# Fitting a nanobody to the strands of a glyoxalase

The site on this glyoxalase from Amycolatopsis antarctica mixes greasy side chains with hydroxyl groups along its β-strands. A binder has to cover the former without leaving the latter buried and unpaired. All structures and outcomes here are computed predictions, and none has been measured.

Target sequence: MAGILVKDHDAAVEWYGRALGRPADTVPMPGYCAEWIIGEGAMIQVVHDPERGGRSSVSLVVPSIDEHIAALREAGIDTPERTTVPGFIHYVTVADPEGNQFTLVESLTGS

Starting nanobody: QVQLVESGGGLVQAGGSLRLSCAASGSISSINIMGWYRQAPGKQRELVAAINTGLRTVYADSVKGRFTISRDNAKNTVYLQMNSLKPGDTAVYYCNLLDYSSFPFAEYWGQGTQVTVSS

Modelled complex:
Amino acid sequence: MAGILVKDHDAAVEWYGRALGRPADTVPMPGYCAEWIIGEGAMIQVVHDPERGGRSSVSLVVPSIDEHIAALREAGIDTPERTTVPGFIHYVTVADPEGNQFTLVESLTGS
Amino acid sequence: QVQLVESGGGLVQAGGSLRLSCAASGSISSINIMGWYRQAPGKQRELVAAINTGLRTVYADSVKGRFTISRDNAKNTVYLQMNSLKPGDTAVYYCNLLDYSSFPFAEYWGQGTQVTVSS
């Protein structure tokens, strides 16, 4: 489980819906907590916390970083070019509107 | 939380050798990539060599056969043996660590060490 702390929960839920390509899977506490299920027993939570908002960092391992980057750009999210360590990984970090970091990782080992 | 401390840079004549070291301190996962990047004045930073905890290595084409990367996992220390140095190898060399098995992803850089190769 990864928690992303935000000051403006409604705006963040909209942003992460675009960044993850779907609306929150569950909303246990509207205005305070929304969740995306990303695997068995694994989720990303967006949580209202005005004192600590903007300092979180989360990562998501994806099968195709280039497909996800294209989706981010189509959704209007300014996405840098990915960094490659040849033979090891691709990765890219985007900032949400509050400065939280969202990093995509593709492993190149065994491909 | 993690600090990278580089050493071993300096001035050397063309054809000579240097060995760079970089020690990582702090809490690091058991799966990571350590590497060396370099940046000459007016140029972009470029990868020189990288090594993972399983000791798989990659090298830039410009240094293959001349440079050797190695690591001591017990000390979290990476080394770069630089042989047959050329003036074109003159740059600031930066140690890098990618801890991508942790959540969150973490990337760390050293302060850099100057390598100057005189003709």
């Amino acid at each position: 489980m990864a928690g992303i702390l935000v000051k403006d929960h409604d705006a963040a839920v909209e942003w992460y819906g675009r960044a993850l390509g779907r609306p929150a899977d569950t909303v246990p506490m509207p205005g305070y907590c929304a969740e995306w299920i990303i695997g068995e027993g694994a989720m990303i939570q967006v949580v209202h916390d005005p004192e600590r908002g903007g300092r979180s960092s989360v990562s998501l391992v994806v099968p195709s970083i280039d497909e996800h980057i294209a989706a981010l750009r189509e959704a209007g999210i300014d996405t840098p070019e990915r960094t490659t360590v040849p033979g090891f990984i691709h990765y890219v970090t985007v900032a949400d509107p509050e400065g939280n970091q969202f990093t995509l990782v593709e492993s190149l080992t065994g491909s | 939380q993690v600090q990278l401390v580089e050493s071993g840079g300096g001035l050397v004549q063309a054809g000579g050798s240097l060995r760079l070291s970089c020690a990582a301190s702090g809490s690091i996962s058991s799966i990571n990539i350590m590497g060396w990047y370099r940046q000459a004045p007016g140029k972009q930073r470029e990868l020189v060599a990288a090594i993972n905890t399983g000791l798989r290595t990659v090298y830039a084409d410009s240094v293959k056969g001349r440079f050797t990367i190695s690591r001591d996992n017990a000390k979290n220390t990476v080394y770069l043996q630089m042989n047959s140095l050329k003036p074109g190898d003159t740059a600031v060399y930066y140690c890098n660590l990618l801890d991508y098995s942790s959540f969150p992803f973490a990337e760390y850089w050293g302060q850099g060490t100057q390598v100057t190769v005189s003709s």

Numbering runs sequentially along each chain, not by an antibody scheme. Initially, the binder's Ile33, Ala50, Asn52, Arg56 and Val58 surround target Phe88, while framework Leu47 meets target Pro86. CDR3 reaches across the strands from target Tyr91 to Ala2. Replacements are always in the binder, and each candidate is built on the working design, the best so far.

## CDR3 across the strands

The first candidate changes serine 102, which only grazes target Ser59, to glutamate. Think of this as a predicted downgrade to binding, so the starting design stays. No reliable pose emerges, leaving it unclear whether charge or length is the trouble.

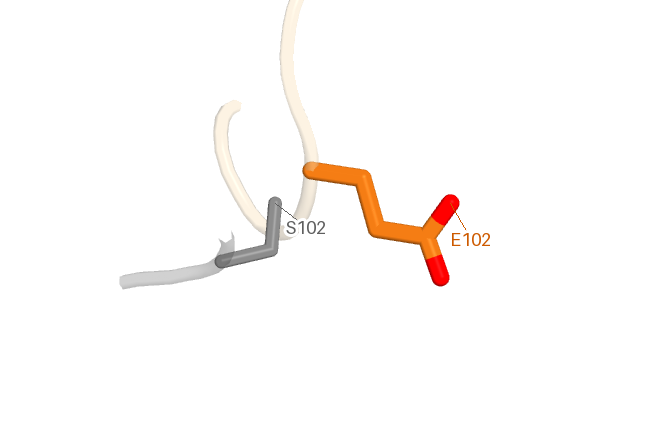
Serine 102 to glutamate, with no target residue near enough to draw; close-ups show old side chains gray, new ones orange and target residues blue. In every panel, a dashed line is a polar contact in that particular model; the text counts only contacts that most of the models share.

Next come leucine 98 to tryptophan, phenylalanine 103 to tyrosine and proline 104 to threonine. Leu98 rests on target Tyr91, Phe103 on target Ala2, Val58 and Ser59, and Pro104 on target Ser57. Predicted affinity declines steeply, and the set is dropped. The complex cannot be modelled with confidence. Tryptophan's bulk is a suspect, but no replacement is isolated.

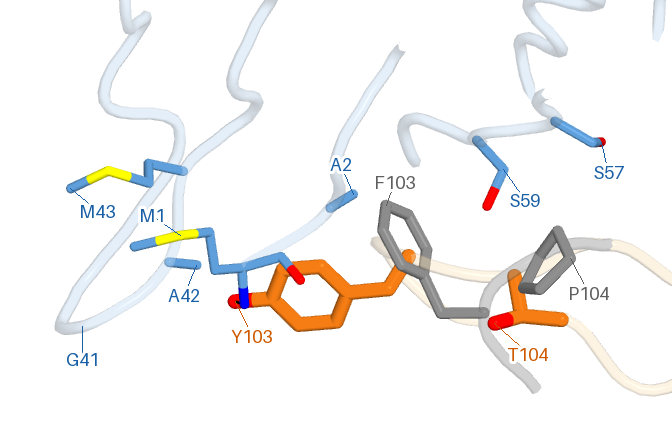
Phenylalanine 103 to tyrosine and proline 104 to threonine, near target Ala2, Ala42, Ser57 and Ser59.

## CDR2 and the target's Pro86 loop

Valine 58, which lies against target Phe88, changes to tyrosine. The modelled complex seems more tightly bound, and this becomes the working design. Tyr58 covers target Pro86 as well as Phe88, while binder Leu47 shifts from Pro86 to target Val85. Aromatic faces stack well on proline, which probably explains the gain.

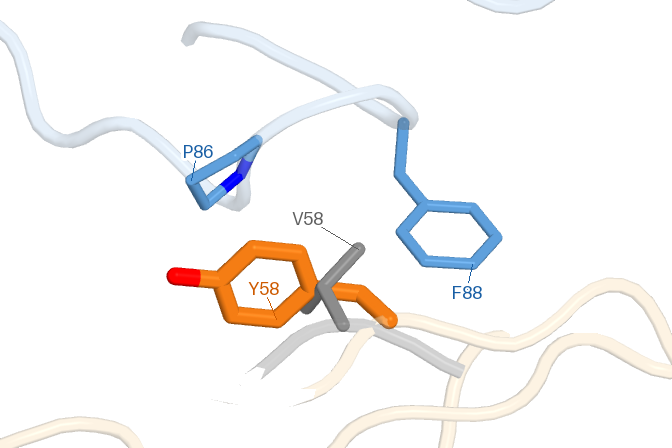
Valine 58 to tyrosine, with target Pro86 and Phe88.

## The CDR3 tip near target Ser59

Phenylalanine 103, on target Ala2, Val58 and Ser59, changes to leucine. The variant's computed affinity sinks below the working design's, so phenylalanine stays. Leucine gives up Ala2 and lies along target Ser57, Val58, Ser59 and Thr103. The whole binder shifts, its Ile33 trading target Ile89 for Val85 and its Pro104 leaving Ser57. That altered seating may be the cost.

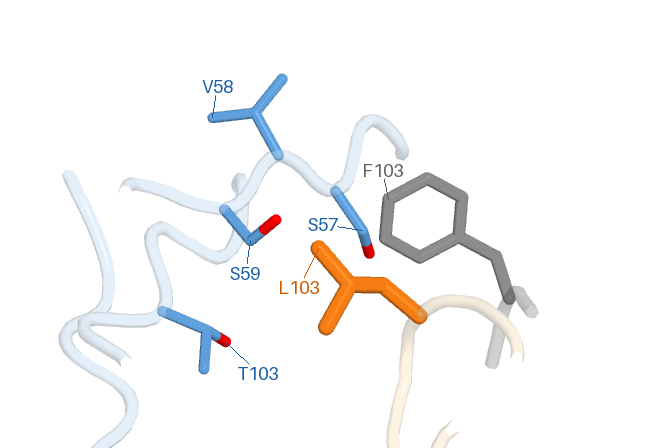
Phenylalanine 103 to leucine by target Ser57, Val58, Ser59 and Thr103, with the old binder laid onto the new pose.

Another candidate takes the same phenylalanine 103 to tyrosine, adding a hydroxyl. Swapping it in is predicted to leave an about equally good binder, and it is not adopted. Tyrosine keeps firm contact only with target Ala2, so the ring's packing on target Val58 and Ser59 appears dispensable.

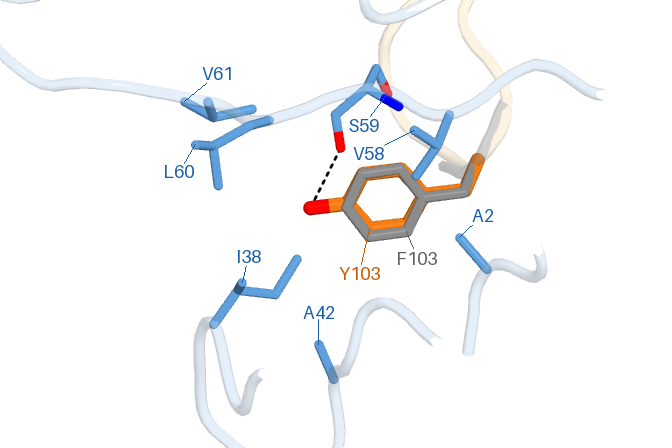
Phenylalanine 103 to tyrosine, among target Ala2, Ile38, Ala42, Val58 and Ser59.

Phenylalanine 103 then changes to asparagine, putting a small amide where the ring meets those strands. The complex is expected to be less stable, so the ring remains. Asn103 touches target Ser57 and hydrogen-bonds to Ser59, but the binder shifts and its Glu107 loses a hydrogen bond to target Tyr91. The new polar contact apparently does not repay the lost nonpolar surface and changed seating.

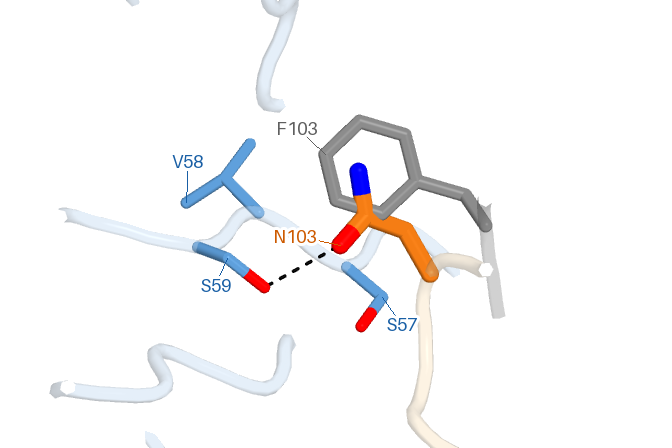
Phenylalanine 103 to asparagine by target Ser57, Val58 and Ser59, with the old binder laid onto the new pose.

## Around target Phe88 and Tyr91

Tyrosine 58, spanning target Pro86 and Phe88, changes to leucine. Count this as a large predicted downgrade, with Tyr58 retained. There is no dependable pose to inspect, but since valine also ranks below tyrosine, greasiness alone seems insufficient here. The flat ring probably matters.

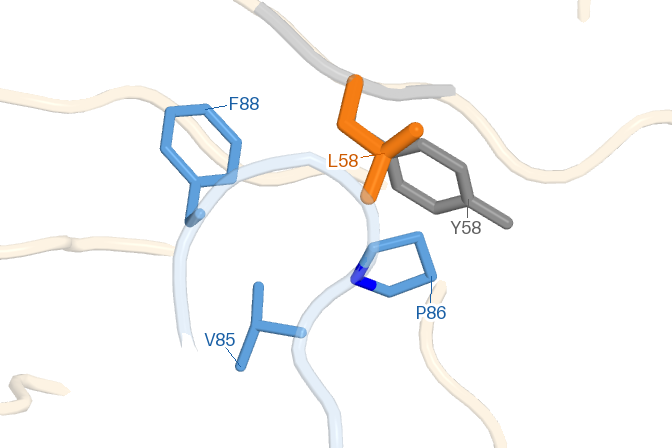
Tyrosine 58 to leucine, laid onto the earlier design's pose beside target Val85, Pro86 and Phe88.

Glutamate 107, which hydrogen-bonds to target Tyr91, changes to leucine. Predicted affinity declines, and glutamate is kept. Leucine only brushes Tyr91 and cannot accept a hydrogen bond from its hydroxyl, so it likely removes a useful polar contact while adding little packing.

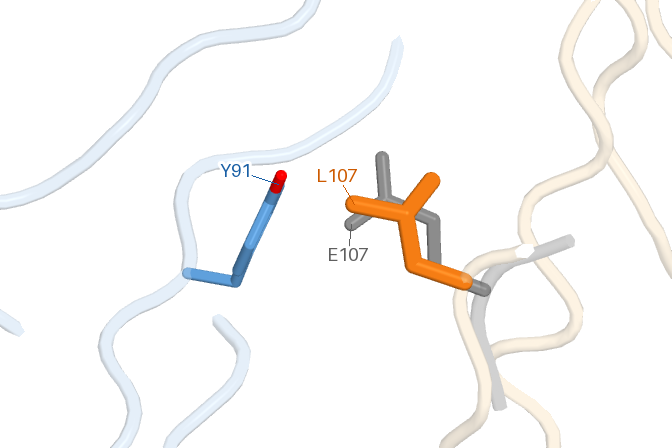
Glutamate 107 to leucine, with target Tyr91.

The next candidate combines isoleucine 51 to tyrosine, tyrosine 100 to histidine and phenylalanine 103 to leucine. Ile51 skims target Phe88, Tyr100 covers target Ile89 and Val105, and Phe103 sits on target Ala2, Val58 and Ser59. The predicted complex seems far more loosely bound, and all are discarded. No trustworthy pose results. Leu103 is already unfavorable alone, and histidine may suit a greasy patch poorly, but their shares cannot be separated.

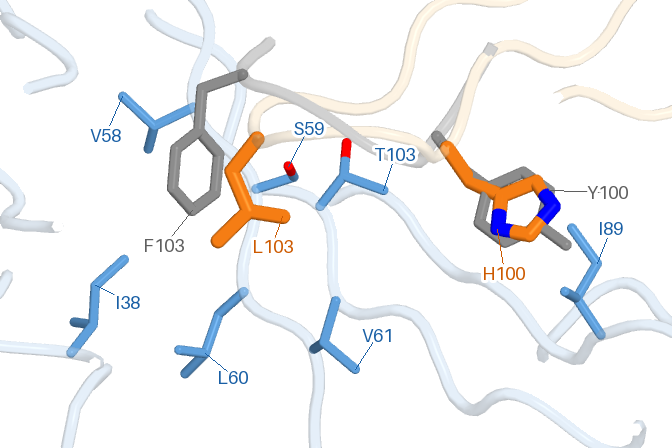
Phenylalanine 103 to leucine and tyrosine 100 to histidine, laid onto the earlier design's pose near target Val58, Ser59, Ile89 and Thr103.

Leucine 98, nestled against target Ile89 and Tyr91, changes to phenylalanine. The variant's computed affinity falls far below the working design's, so leucine stays. The pose is uncertain, but a rigid ring may be too large for this spot, which would also fit the earlier set containing tryptophan.

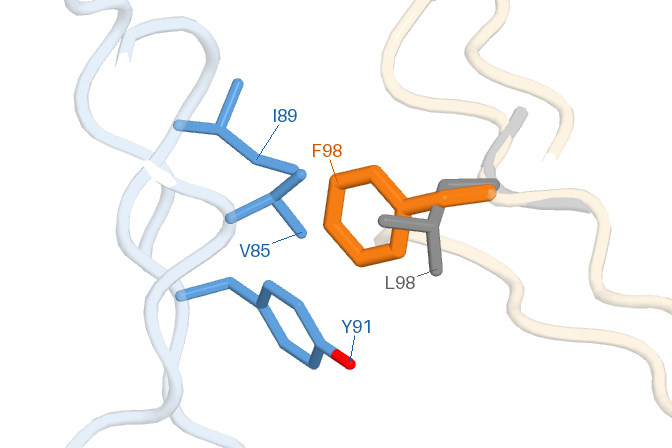
Leucine 98 to phenylalanine, laid onto the earlier design's pose beside target Val85, Ile89 and Tyr91.

Phenylalanine 105, lying across target Tyr91, Thr103 and Val105, changes to valine. The swap is predicted to leave a much weaker binder and is rejected. No convincing pose remains. Valine is presumably too short to cover a patch that the ring bridges from strand to strand.

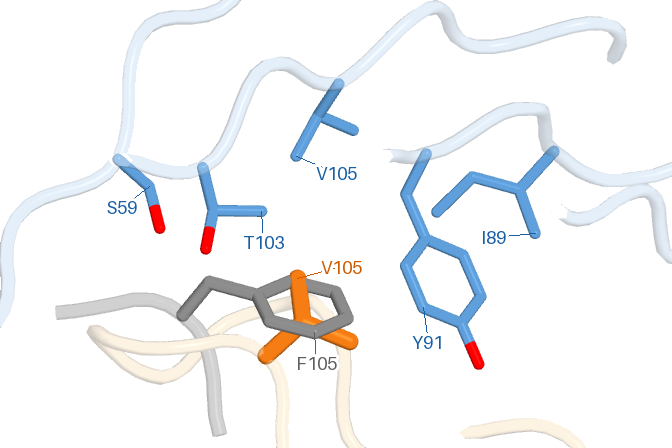
Phenylalanine 105 to valine, near target Ser59, Ile89, Tyr91, Thr103 and Val105.

Isoleucine 51, in marginal contact with target Phe88, changes to valine. The complex is expected to be about as stable as before, and Ile51 stays. Valine is just as peripheral, so the missing carbon probably does little at the interface.

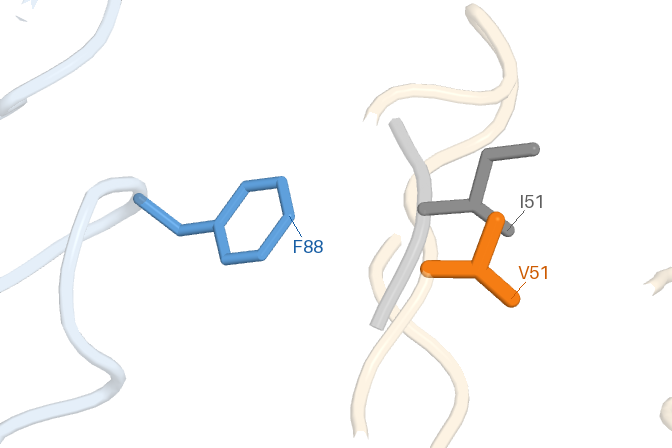
Isoleucine 51 to valine, with target Phe88.

Threonine 57 to proline, leucine 98 to glycine and phenylalanine 103 to histidine arrive together. Thr57 grazes target Phe88, Leu98 meets target Ile89 and Tyr91, and Phe103 meets target Ala2, Val58 and Ser59. Think of the set as a large predicted downgrade, and it goes no further. The model finds no reliable pose. Glycine removes packing, proline restricts the backbone and histidine adds polarity, and any of these could contribute.

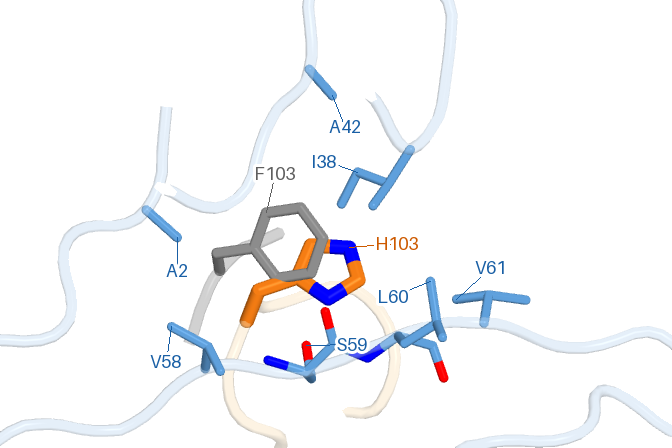
Phenylalanine 103 to histidine, laid onto the earlier design's pose among target Ala2, Ile38, Ala42, Val58 and Ser59.

## Backbone along the Ser59 strand

Phenylalanine 103, still on target Ala2, Val58 and Ser59, changes to proline. Predicted affinity shows no real departure from the working design, which is kept. Proline lies on target Ser57, Val58 and Ser59. Binder Arg56 gains a hydrogen bond to the backbone of target Thr109, while binder Glu107 loses its bond to target Tyr91. Leucine shifts the binder similarly yet fares worse, a difference these contacts do not explain.

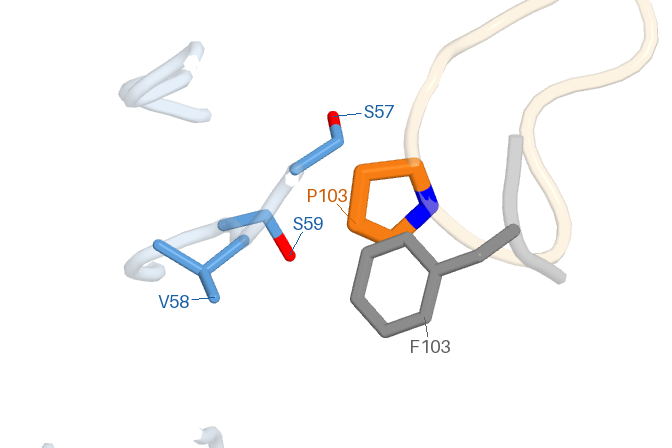
Phenylalanine 103 to proline by target Ser57, Val58 and Ser59, with the old binder laid onto the new pose.

Proline 104, resting on target Ser57, changes to serine. The modelled complex seems more tightly bound, and Ser104 joins Tyr58 in the working design. Its backbone hydrogen-bonds to target Ser59, and binder Phe103 gains a backbone-to-backbone bond with the same residue. Proline lacks an amide hydrogen and restricts the chain, so removing it probably lets the loop pair with this strand.

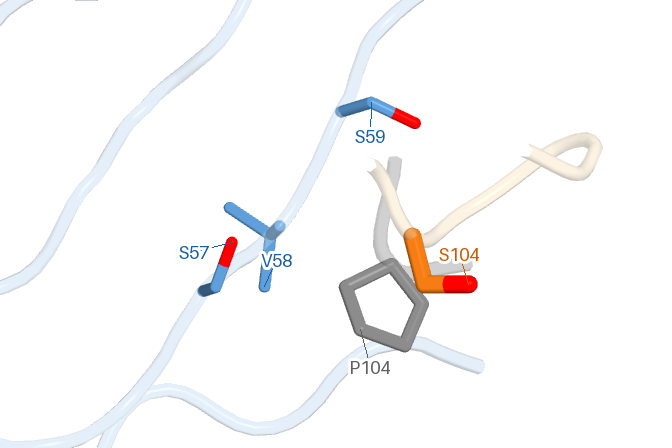
Proline 104 to serine, with target Ser57, Val58 and Ser59.

## The hydrophobic patches and their polar rims

Leucine 98, now mainly against target Tyr91, changes to threonine. The variant's predicted affinity sinks below the working design's, and leucine is retained. Threonine loses Tyr91 and only brushes target Ile89, so it seems too short and polar to fill the space.

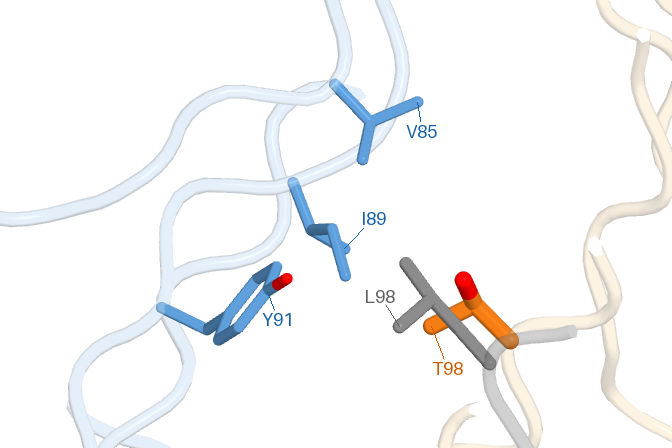
Leucine 98 to threonine, with target Val85, Ile89 and Tyr91.

Another candidate combines serine 29 to phenylalanine, tyrosine 58 to asparagine and glutamate 107 to aspartate. Ser29 has no steady target contact, Tyr58 rests on target Pro86, and Glu107 packs against and hydrogen-bonds to target Tyr91. These swaps are predicted to leave a weaker binder and are not kept. Phe29 finds no steady partner, Asn58 touches target Phe88 and bonds to the Pro86 backbone, and the shorter Asp107 hardly reaches Tyr91. Losing either the ring or the glutamate's reach could account for the decline.

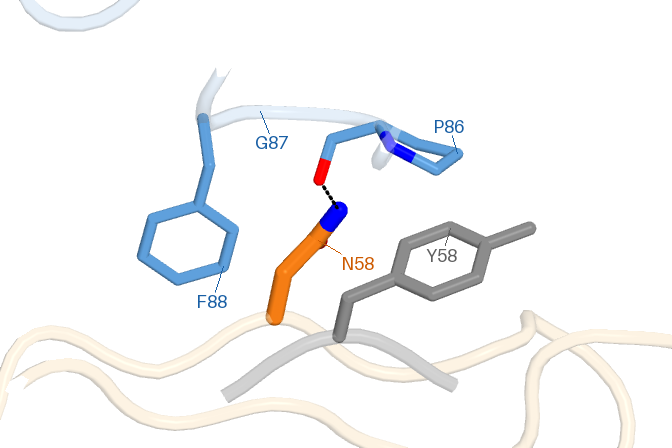
Tyrosine 58 to asparagine, with target Pro86, Gly87 and Phe88.

Leucine 98 to isoleucine, serine 102 to glutamate and phenylalanine 103 to leucine are then combined. Leu98 meets target Tyr91 and Ser102 grazes target Ser59. Phe103 now lies on target Ala2, Ile38 and Ala42, its backbone paired with that of Ser59. With these replacements the complex is expected to be more stable, and all are carried forward.

Ile98 touches both target Ile89 and Tyr91, and binder Tyr100 regains target Val105. Leu103 settles among target Met1, Ala2, Ile38, Ala42 and Ile44, keeping the backbone pairing and adding another hydrogen bond to Ser59. Glu102 makes only glancing contacts. Both Glu102 and Leu103 fare worse alone in earlier designs containing Pro104, so Ser104 may have changed what fits here, though no single replacement can be credited.

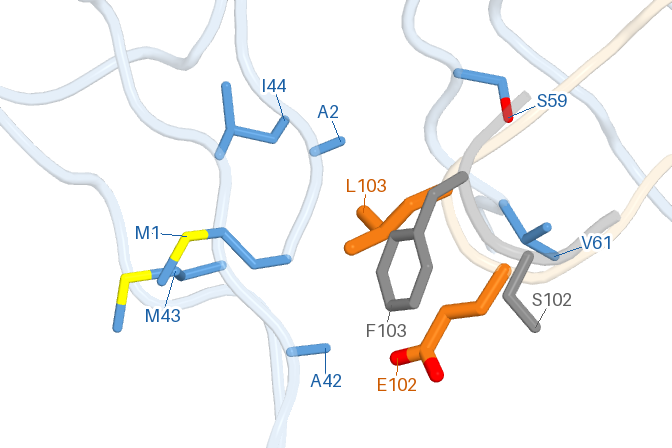
Phenylalanine 103 to leucine and serine 102 to glutamate, near target Met1, Ala2, Ala42, Ile44, Ser59 and Val61.

## What this target wants

The best design overall carries Tyr58, Ile98, Glu102, Leu103 and Ser104. It is predicted to bind far better than the start, with moderate confidence in the modelled interface.

Final nanobody: QVQLVESGGGLVQAGGSLRLSCAASGSISSINIMGWYRQAPGKQRELVAAINTGLRTYYADSVKGRFTISRDNAKNTVYLQMNSLKPGDTAVYYCNLIDYSELSFAEYWGQGTQVTVSS

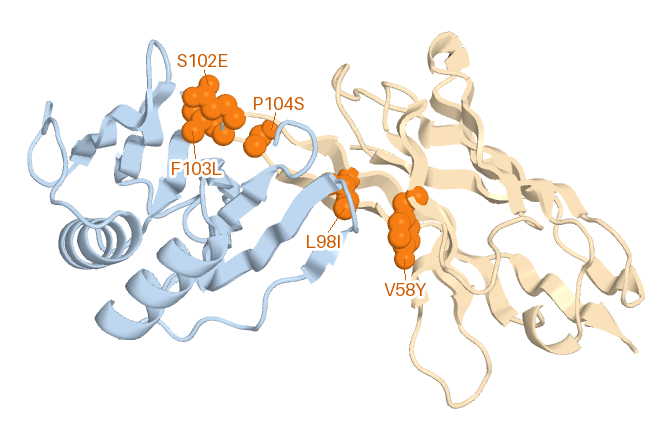
The whole final complex, with the target pale blue, the binder pale orange and side chains that differ from the start as orange spheres.

Against the target's Pro86 loop, the predictions favor tyrosine at binder position 58 over valine or leucine. Binder Ile33, Ala50, Asn52 and Arg56 enclose neighboring target Phe88, though none is varied here.

Around target Ile89, Tyr91 and Val105, they favor a medium aliphatic residue at binder position 98, phenylalanine at 105, and glutamate at 107 to reach the Tyr91 hydroxyl. Binder Tyr100 adds cover but is never tested alone.

At target Ser59, they favor a binder backbone free to hydrogen-bond, with serine rather than proline at 104. In that setting, leucine at 103 fits the hydrophobic pocket by target Ala2 and Ile38, though it and Glu102 are supported only in combination with Ile98.

The replacements to avoid, by these predictions, are rings or small polar residues at binder position 98, a short side chain at 105, asparagine at 103 beside Pro104, and leucine at 58 or 107.